Interviewer: The target is an acyl carrier protein from Streptosporangiales.

Target sequence: MSPSEENVTAELMTFVRTRFLDGDPGGELEETSPLLEWGVLDSINSAVLLTFLNERWGDDVDLETIAARDFATVRGIAAMICARSAYPRSATSRSSSATS

Starting binder: SPKSFEEPPEEAEKLAKKIAKEVIKEYYGLEEDASDEEISKYLSEEAAERIKKKMIKVAKEAGSKQLLINLLVNLFHFN

This is the structural model for those sequences.
């Protein structure tokens, strides 16, 4: 298991708990909790979160390919960050253009 | 004045809605004065992708990565 994915997940769980859930005193947040459906990620909170991701892992966050499904859960966000970190640049445009 | 607020999420949300309206009106051929409620009925994954491309272009022309962030998050909530 890559230690970076577990570390990224843990950082994101702490961030969501503290910034959006008042510490999550009920212990309800899980890595698979549906953040968009819960309403945790409204427009403002989503901007705060994405800004944090960009500041913390900016080289691994490709803003031009981000979609809503990437933000459904903490686990999904961490996987997105670590997948880009594990690949040198983009796997789809490195040697050939998909549109050529 | 606080430069950290140059692209606050509230102002970016207004711009995101403006971009979305313009894209939807053009893509679906709606009237210029179509209501916000009418426009929202035409949001689709295909429309969202076109809106995203316009947001990227606007943010690149402004030279502001923070503006791009603040615009893009609005796509999470168009549906």
């Amino acid at each position: 298991m890559s230690p970076s994915e577990e570390n990224v997940t843990a950082e994101l769980m702490t961030f969501v708990r503290t910034r959006f859930l008042d510490g999550d005193p009920g212990g309800e947040l899980e890595e698979t909790s549906p953040l968009l459906e819960w309403g945790v990620l409204d427009s403002i909170n989503s901007a705060v979160l994405l800004t944090f991701l960009n500041e913390r892992w900016g080289d691994d966050v490709d803003l031009e390919t981000i979609a809503a499904r990437d933000f459904a859960t903490v686990r999904g966000i961490a996987a997105m960050i670590c997948a880009r970190s594990a690949y040198p640049r983009s796997a789809t445009s490195r040697s050939s253009s998909a549109t050529s | 004045s606080p430069k950290s607020f140059e692209e606050p999420p509230e102002e970016a949300e207004k711009l995101a809605k403006k971009i979305a309206k313009e894209v939807i009106k053009e893509y679906y051929g709606l009237e210029e004065d179509a209501s916000d409620e009418e426009i929202s009925k035409y949001l689709s994954e295909e429309a969202a992708e076109r809106i995203k491309k316009k947001m990227i272009k606007v943010a690149k022309e402004a030279g502001s990565k923070q503006l791009l962030i603040n615009l893009l998050v609005n796509l999470f909530h168009f549906n």

All structures and outcomes here are a model's predictions, unverified by measurement.

True or false: leucine in place of the binder's Val73, together with valine in place of its Phe76, weakens predicted binding.

Designer: True. Both positions lie on the binder's fourth helix, where Val73 packs against the target's Ser46, Ala47 and Leu50, and Phe76 against Ser46, Ile66, Ala67, Ala68 and Phe71. The mutant cannot be placed reliably on the target, and either replacement could be responsible. The starting design remains the current lead.

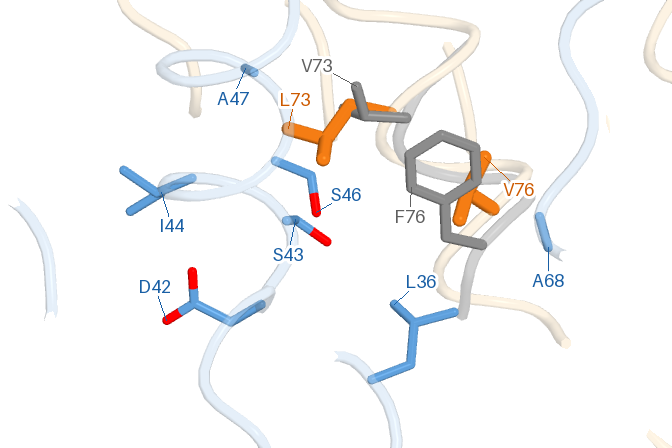
Leucine in place of Val73 and valine in place of Phe76, laid onto the earlier pose near target Ser46, Ala47 and Ala68, with old side chains gray, new ones orange and target residues blue. The close-ups each come from a single predicted structure, whose polar contacts are dashed; some don't hold up in repeat predictions, and the text doesn't count them.

Interviewer: Sort isoleucine in place of Val73, on its own: stronger binder, weaker binder or no change?

Designer: Weaker, by prediction. Again the binding arrangement is uncertain. Valine lies against a target helix, and there may be no room for even one more carbon.

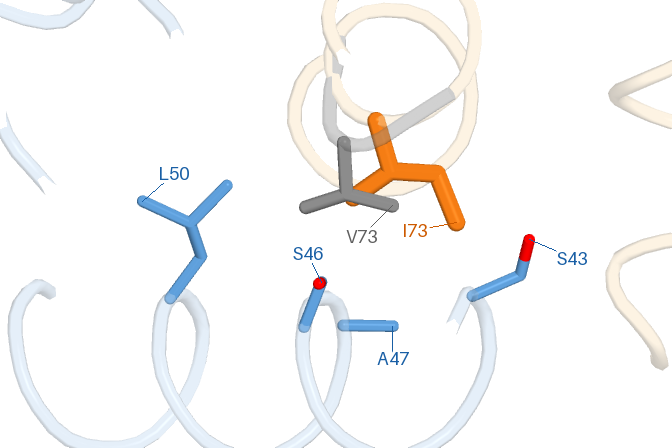
Isoleucine in place of Val73, near target Ser43, Ser46, Ala47 and Leu50.

Interviewer: Would one anticipate poorer binding with phenylalanine in place of Pro9, on the binder's first helix?

Designer: No, better binding is anticipated. Proline only grazes the target's Ile44, whereas the ring lies across Ser43, Ile44 and Ala47. The binder's Phe5 also settles against the target's Ala47, Val48 and Thr51, though its Phe76 leaves Ser46. Covering this largely nonpolar surface probably explains the gain, and the mutant becomes the current lead.

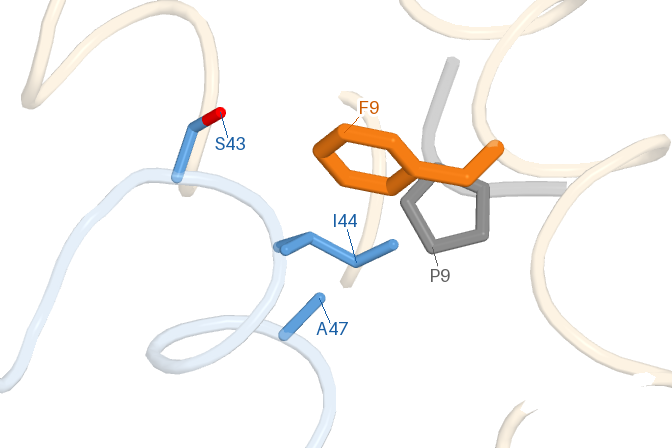
Phenylalanine in place of Pro9, beside target Ser43, Ile44 and Ala47.

Interviewer: Is valine in place of Ile69, on the binder's fourth helix, likely to hurt the interaction?

Designer: Yes, it likely hurts a great deal. Isoleucine rests on the target's Leu50, Asn54 and Leu63. The shorter valine keeps the leucines but trades Asn54 for Ala47, and the binder's Phe5 comes off Ala47 and Thr51. A small loss of bulk seems to disturb the neighbouring packing.

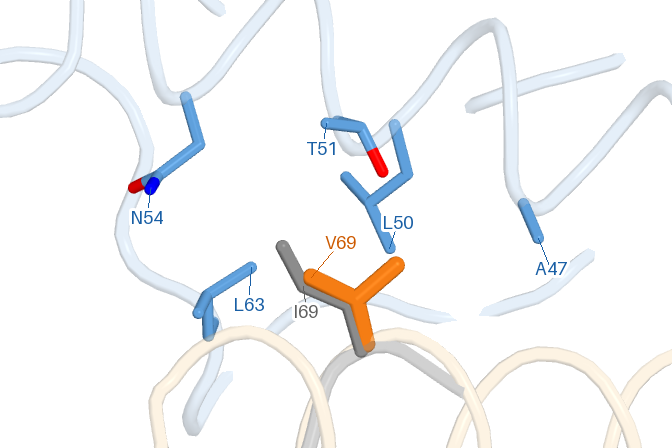
Valine in place of Ile69, near target Ala47, Leu50, Asn54 and Leu63.

Interviewer: Is serine in place of the binder's new Phe9 bad news for binding?

Designer: Yes, very bad news in the model. Serine makes no lasting contact where the ring covered the target's Ser43, Ile44 and Ala47, and the binder's Phe5 loses Ala47 and Thr51. This suggests Phe9 also helps seat its neighbour, so it stays.

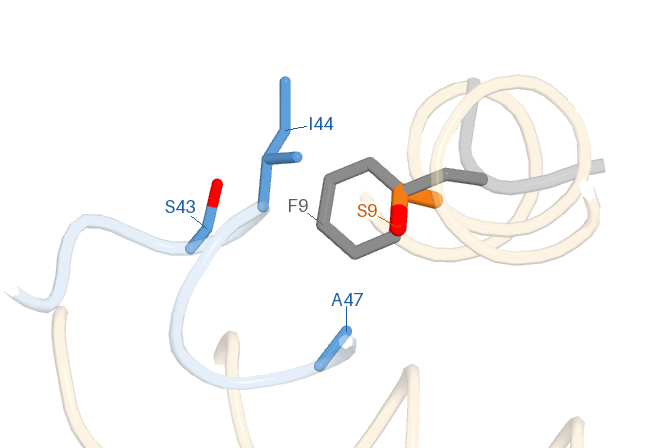
Serine in place of Phe9, near target Ser43, Ile44 and Ala47.

Interviewer: Would tyrosine in place of Lys65, on the binder's fourth helix, be a gain or a loss?

Designer: A large predicted loss. Lysine hydrogen-bonds to the target's Asn54 and packs against both Asn54 and Leu63. Tyrosine keeps only the Asn54 packing, although the binder's Ile69 picks up Ala47. A slim, flexible chain may suit this spot better than a rigid ring.

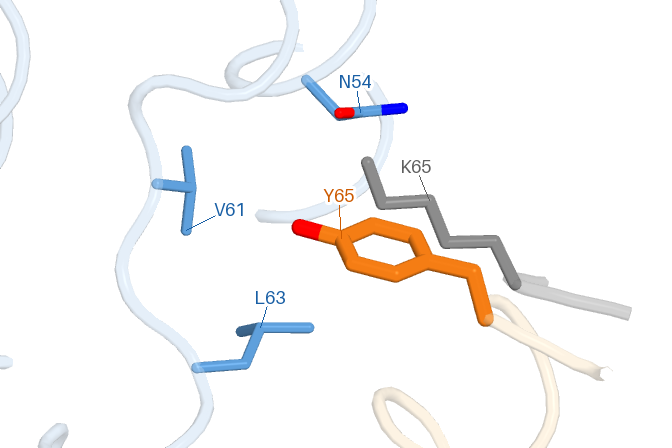
Tyrosine in place of Lys65, near target Asn54, Val61 and Leu63.

Interviewer: True or false: aspartate in place of the binder's Phe9 makes a weaker binder in the model.

Designer: True, much weaker. Like serine, aspartate has no stable hold on the target, and the binder's Phe5 again loses Ala47 and Thr51. New contacts from the binder's Pro8 to Ile44 and Val73 to Ser43 do not compensate. Since neutral serine also fares badly, the missing ring is a likelier cause than the charge.

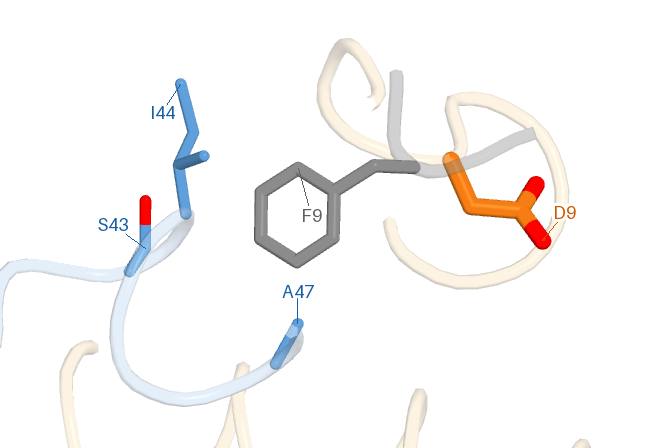
Aspartate in place of Phe9, near target Ser43, Ile44 and Ala47.

Interviewer: Where does tyrosine in place of the binder's Val73 belong: stronger, weaker or unchanged?

Designer: Far weaker, as computed. In the current lead, valine sits against the target's Ser46 and Ala47. With tyrosine, no dependable bound arrangement emerges. Crowding is plausible, since those small residues let the helices approach closely.

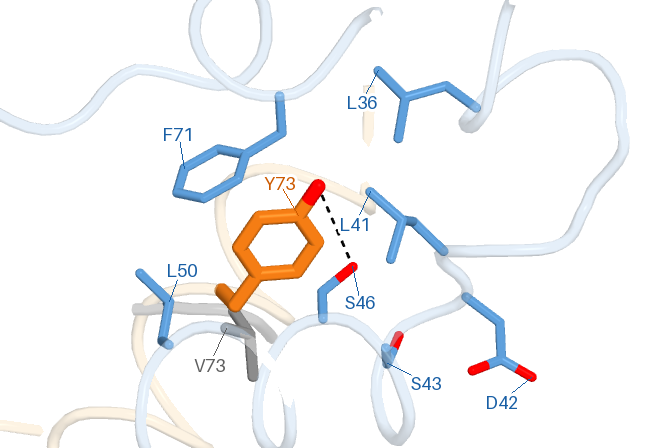
Tyrosine in place of Val73, near target Leu41, Asp42, Ser43, Ser46 and Leu50.

Interviewer: Would one expect leucine in place of His77, on the binder's fourth helix, to bind less well than the current lead?

Designer: Yes, weaker binding is expected. Histidine hydrogen-bonds to the target's Ser46 and the backbone of Leu41, and packs against Asp42 and Ser43. Leucine gives all that up and merely brushes Ala68, while the binder's Phe76 loses the target's Phe71. Either the hydrogen bonds or the flat ring could be what is missed.

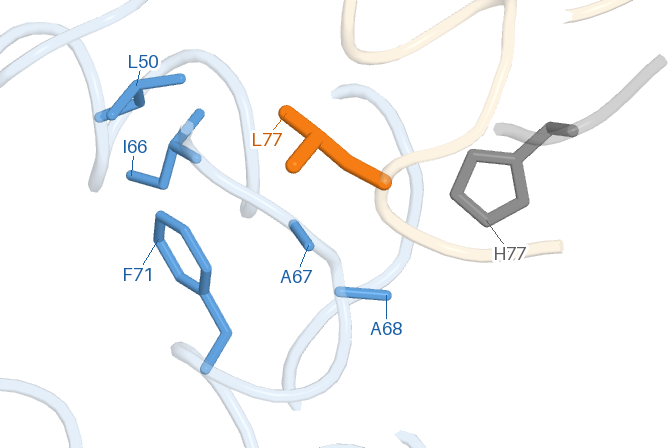
Leucine in place of His77, with the old binder laid onto the new pose, near target Ile66, Ala67, Ala68 and Phe71.

Interviewer: Is tryptophan in place of the binder's Phe76 likely to harm the interaction?

Designer: No, the prediction is that it helps. Tryptophan keeps the contacts with the target's Ile66, Ala67, Ala68 and Phe71 and extends to Leu50. The binder's Ile69 gains Ala47, while its His77 loses the hydrogen bond to Ser46. The larger ring probably fills this hydrophobic patch better. This mutant is now the current lead.

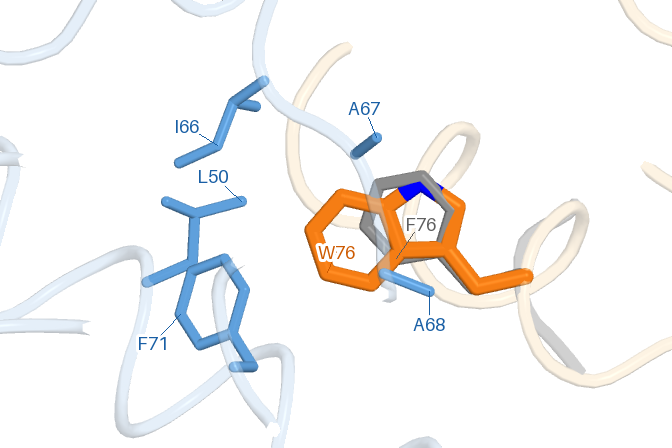
Tryptophan in place of Phe76, among target Leu50, Ile66, Ala67, Ala68 and Phe71.

Interviewer: Is proline in place of Glu31, in a binder loop, bad news?

Designer: Neither good nor bad: predicted binding is about the same. Neither side chain has a persistent contact with the target, and the loop apparently tolerates proline's stiffness. The current lead keeps its glutamate.

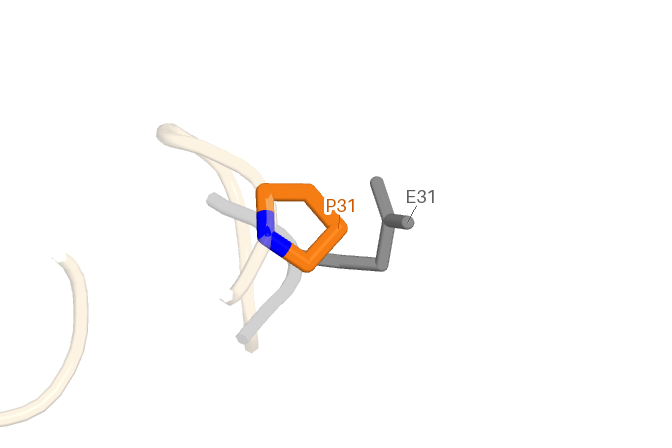
Proline in place of Glu31, with no target residue close enough to be drawn.

Interviewer: With Phe9 and Trp76 present in the binder, would isoleucine in place of Val73 be a gain or a loss?

Designer: A large loss in the model. Isoleucine keeps valine's contacts with the target's Ser46 and Ala47 and adds Ser43, but the binder's Ile69 loses Ala47. The contacts alone hardly explain such a drop. Still, every larger residue tried here fares worse, which suggests a tight space.

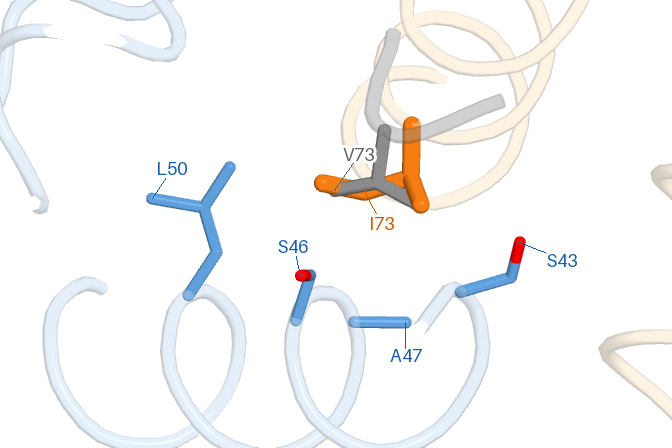
Isoleucine in place of Val73 in the Trp76 binder, near target Ser43, Ser46, Ala47 and Leu50.

Interviewer: True or false: leucine in place of the binder's Ile69 lowers predicted affinity.

Designer: True, and sharply. Leucine holds the target's Leu50 and Leu63 but loses Ala47 and Asn54. The binder's Lys65 gains packing and a hydrogen bond with Asn54, and its Lys52 meets Glu64, without making up the difference. Leucine and isoleucine are the same size, so the position of the branch probably matters.

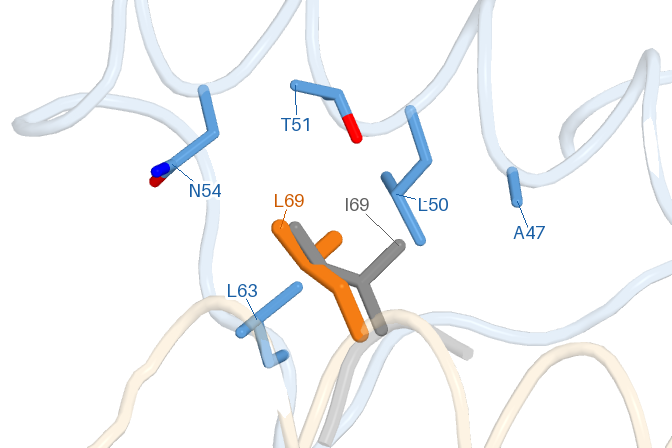
Leucine in place of Ile69, near target Ala47, Leu50, Asn54 and Leu63.

Interviewer: Sort phenylalanine in place of the binder's His77: stronger, weaker or no change?

Designer: Stronger, by prediction. Phenylalanine gives up the hydrogen bond to the target's Leu41 backbone, but keeps the packing on Asp42 and Ser43 and adds Ser46. The binder's Val73 also reaches Ser43. So the earlier leucine mutant probably suffers more from lacking a flat ring than from lacking hydrogen bonds. This becomes the current lead.

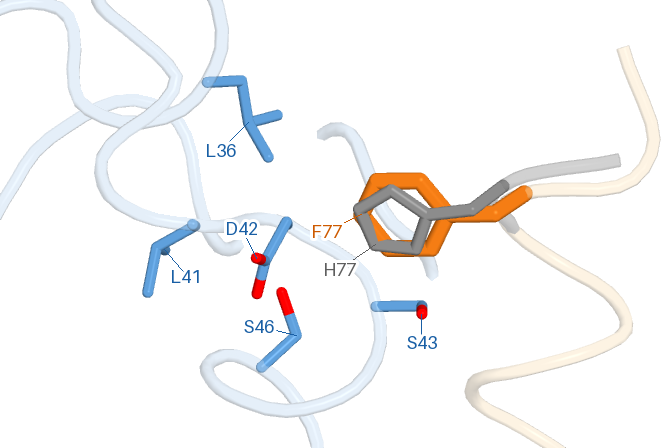
Phenylalanine in place of His77, near target Leu41, Asp42, Ser43 and Ser46.

Interviewer: Would one anticipate poorer binding with glutamate in place of the binder's Pro8 and isoleucine in place of its Leu72?

Designer: No, better binding is anticipated. Position 8, on the first helix, has no regular target contact either way. On the fourth helix, Ile72 keeps leucine's contact with the target's Leu63 and adds Leu50, while the binder's Trp76 leaves Leu50 and its Ile69 leaves Ala47. Isoleucine may fit better, or glutamate may steady its helix, but their effects cannot be separated. Both pass into the current lead.

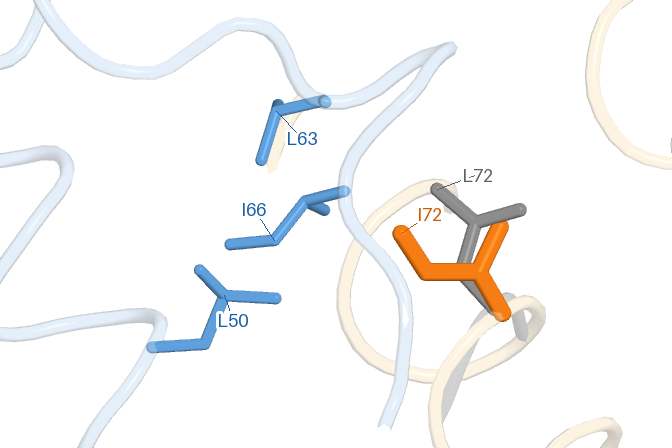
Isoleucine in place of Leu72, near target Leu50, Leu63 and Ile66.

Interviewer: Is tyrosine in place of the binder's Ile69 likely to hurt?

Designer: Yes, it likely hurts badly. Tyrosine keeps the target's Leu50, Asn54 and Leu63, adds Thr51 and hydrogen-bonds to Asn54. Elsewhere, though, the binder's Phe5 loses Thr51, its Glu6 loses Ile44 and its Lys65 loses Leu63. The ring may wedge its neighbours away. Taken with the valine and leucine mutants, this suggests a site closely matched to isoleucine.

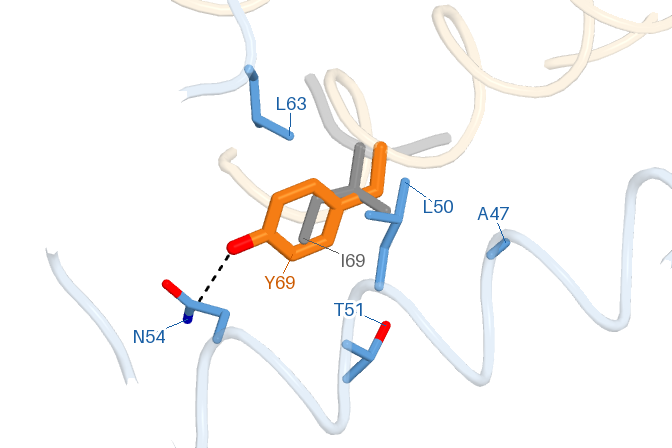
Tyrosine in place of Ile69, near target Leu50, Thr51, Asn54 and Leu63.

Interviewer: Is leucine in place of the binder's Phe77 bad news?

Designer: Yes, the model makes it bad news. Phenylalanine spans the target's Asp42, Ser43 and Ser46, while leucine reaches only Ser43, and the binder's Ile72 loses Leu50 and Leu63. Leucine trails both histidine and phenylalanine here, so hydrophobicity alone seems insufficient. Phe77 stays.

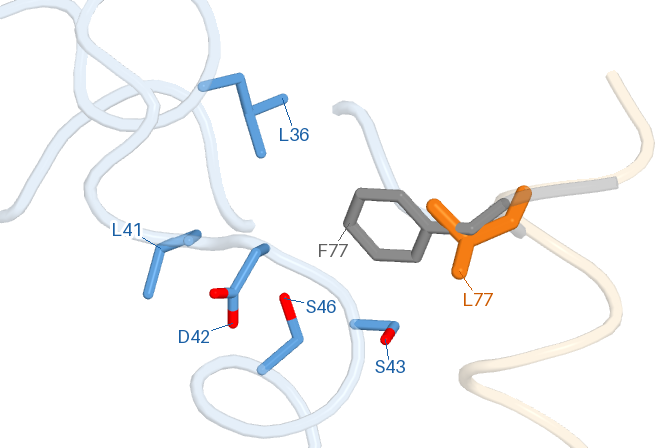
Leucine in place of Phe77, near target Asp42, Ser43 and Ser46.

Interviewer: Which design comes out best overall?

Designer: The one carrying Glu8, Phe9, Ile72, Trp76 and Phe77. It is predicted to bind far better than the starting design, and its interface is modelled with confidence.

Final sequence: SPKSFEEEFEEAEKLAKKIAKEVIKEYYGLEEDASDEEISKYLSEEAAERIKKKMIKVAKEAGSKQLLINLIVNLWFFN

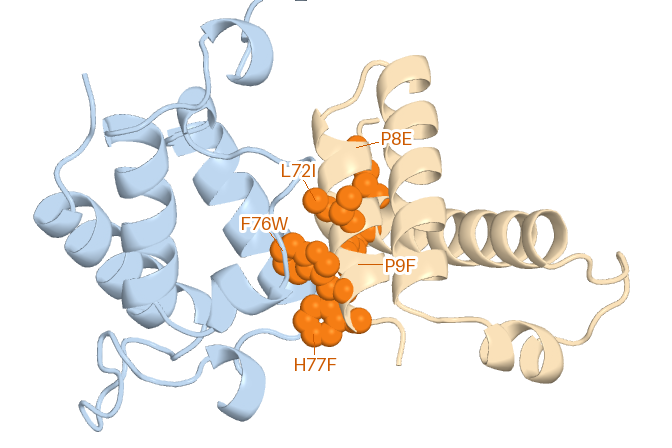
The whole final complex, with the target pale blue, the binder pale orange and the side chains that differ from the start as orange spheres.

Interviewer: What does this target want from a binder?

Designer: The predictions favor aromatic rings around a closely fitted aliphatic centre. On the binder's first helix, Phe9 and Phe5 cover the target's surface around Ile44 and Ala47. On the fourth, Trp76 lies against the target's Ile66, Ala67, Ala68 and Phe71, and Phe77 against Asp42, Ser43 and Ser46. In the centre, they favor isoleucine at binder position 69, facing Leu50, Asn54 and Leu63, and small valine at 73, facing Ser43, Ser46 and Ala47. Ile72 adjoins them, though its benefit is seen only together with Glu8.

Around the edge, the binder's Lys65 rests on the target's Leu63. Its Lys60 forms a salt bridge with Glu64 and its Gln66 hydrogen-bonds to Thr51, though neither of those positions is varied.

The predictions disfavor small polar residues at binder position 9, tyrosine at 65, valine, leucine or tyrosine at 69, extra bulk at 73 and leucine at 77. Overall, they favor a side chain that fits alongside its neighbours over one that adds a hydrogen bond at their expense.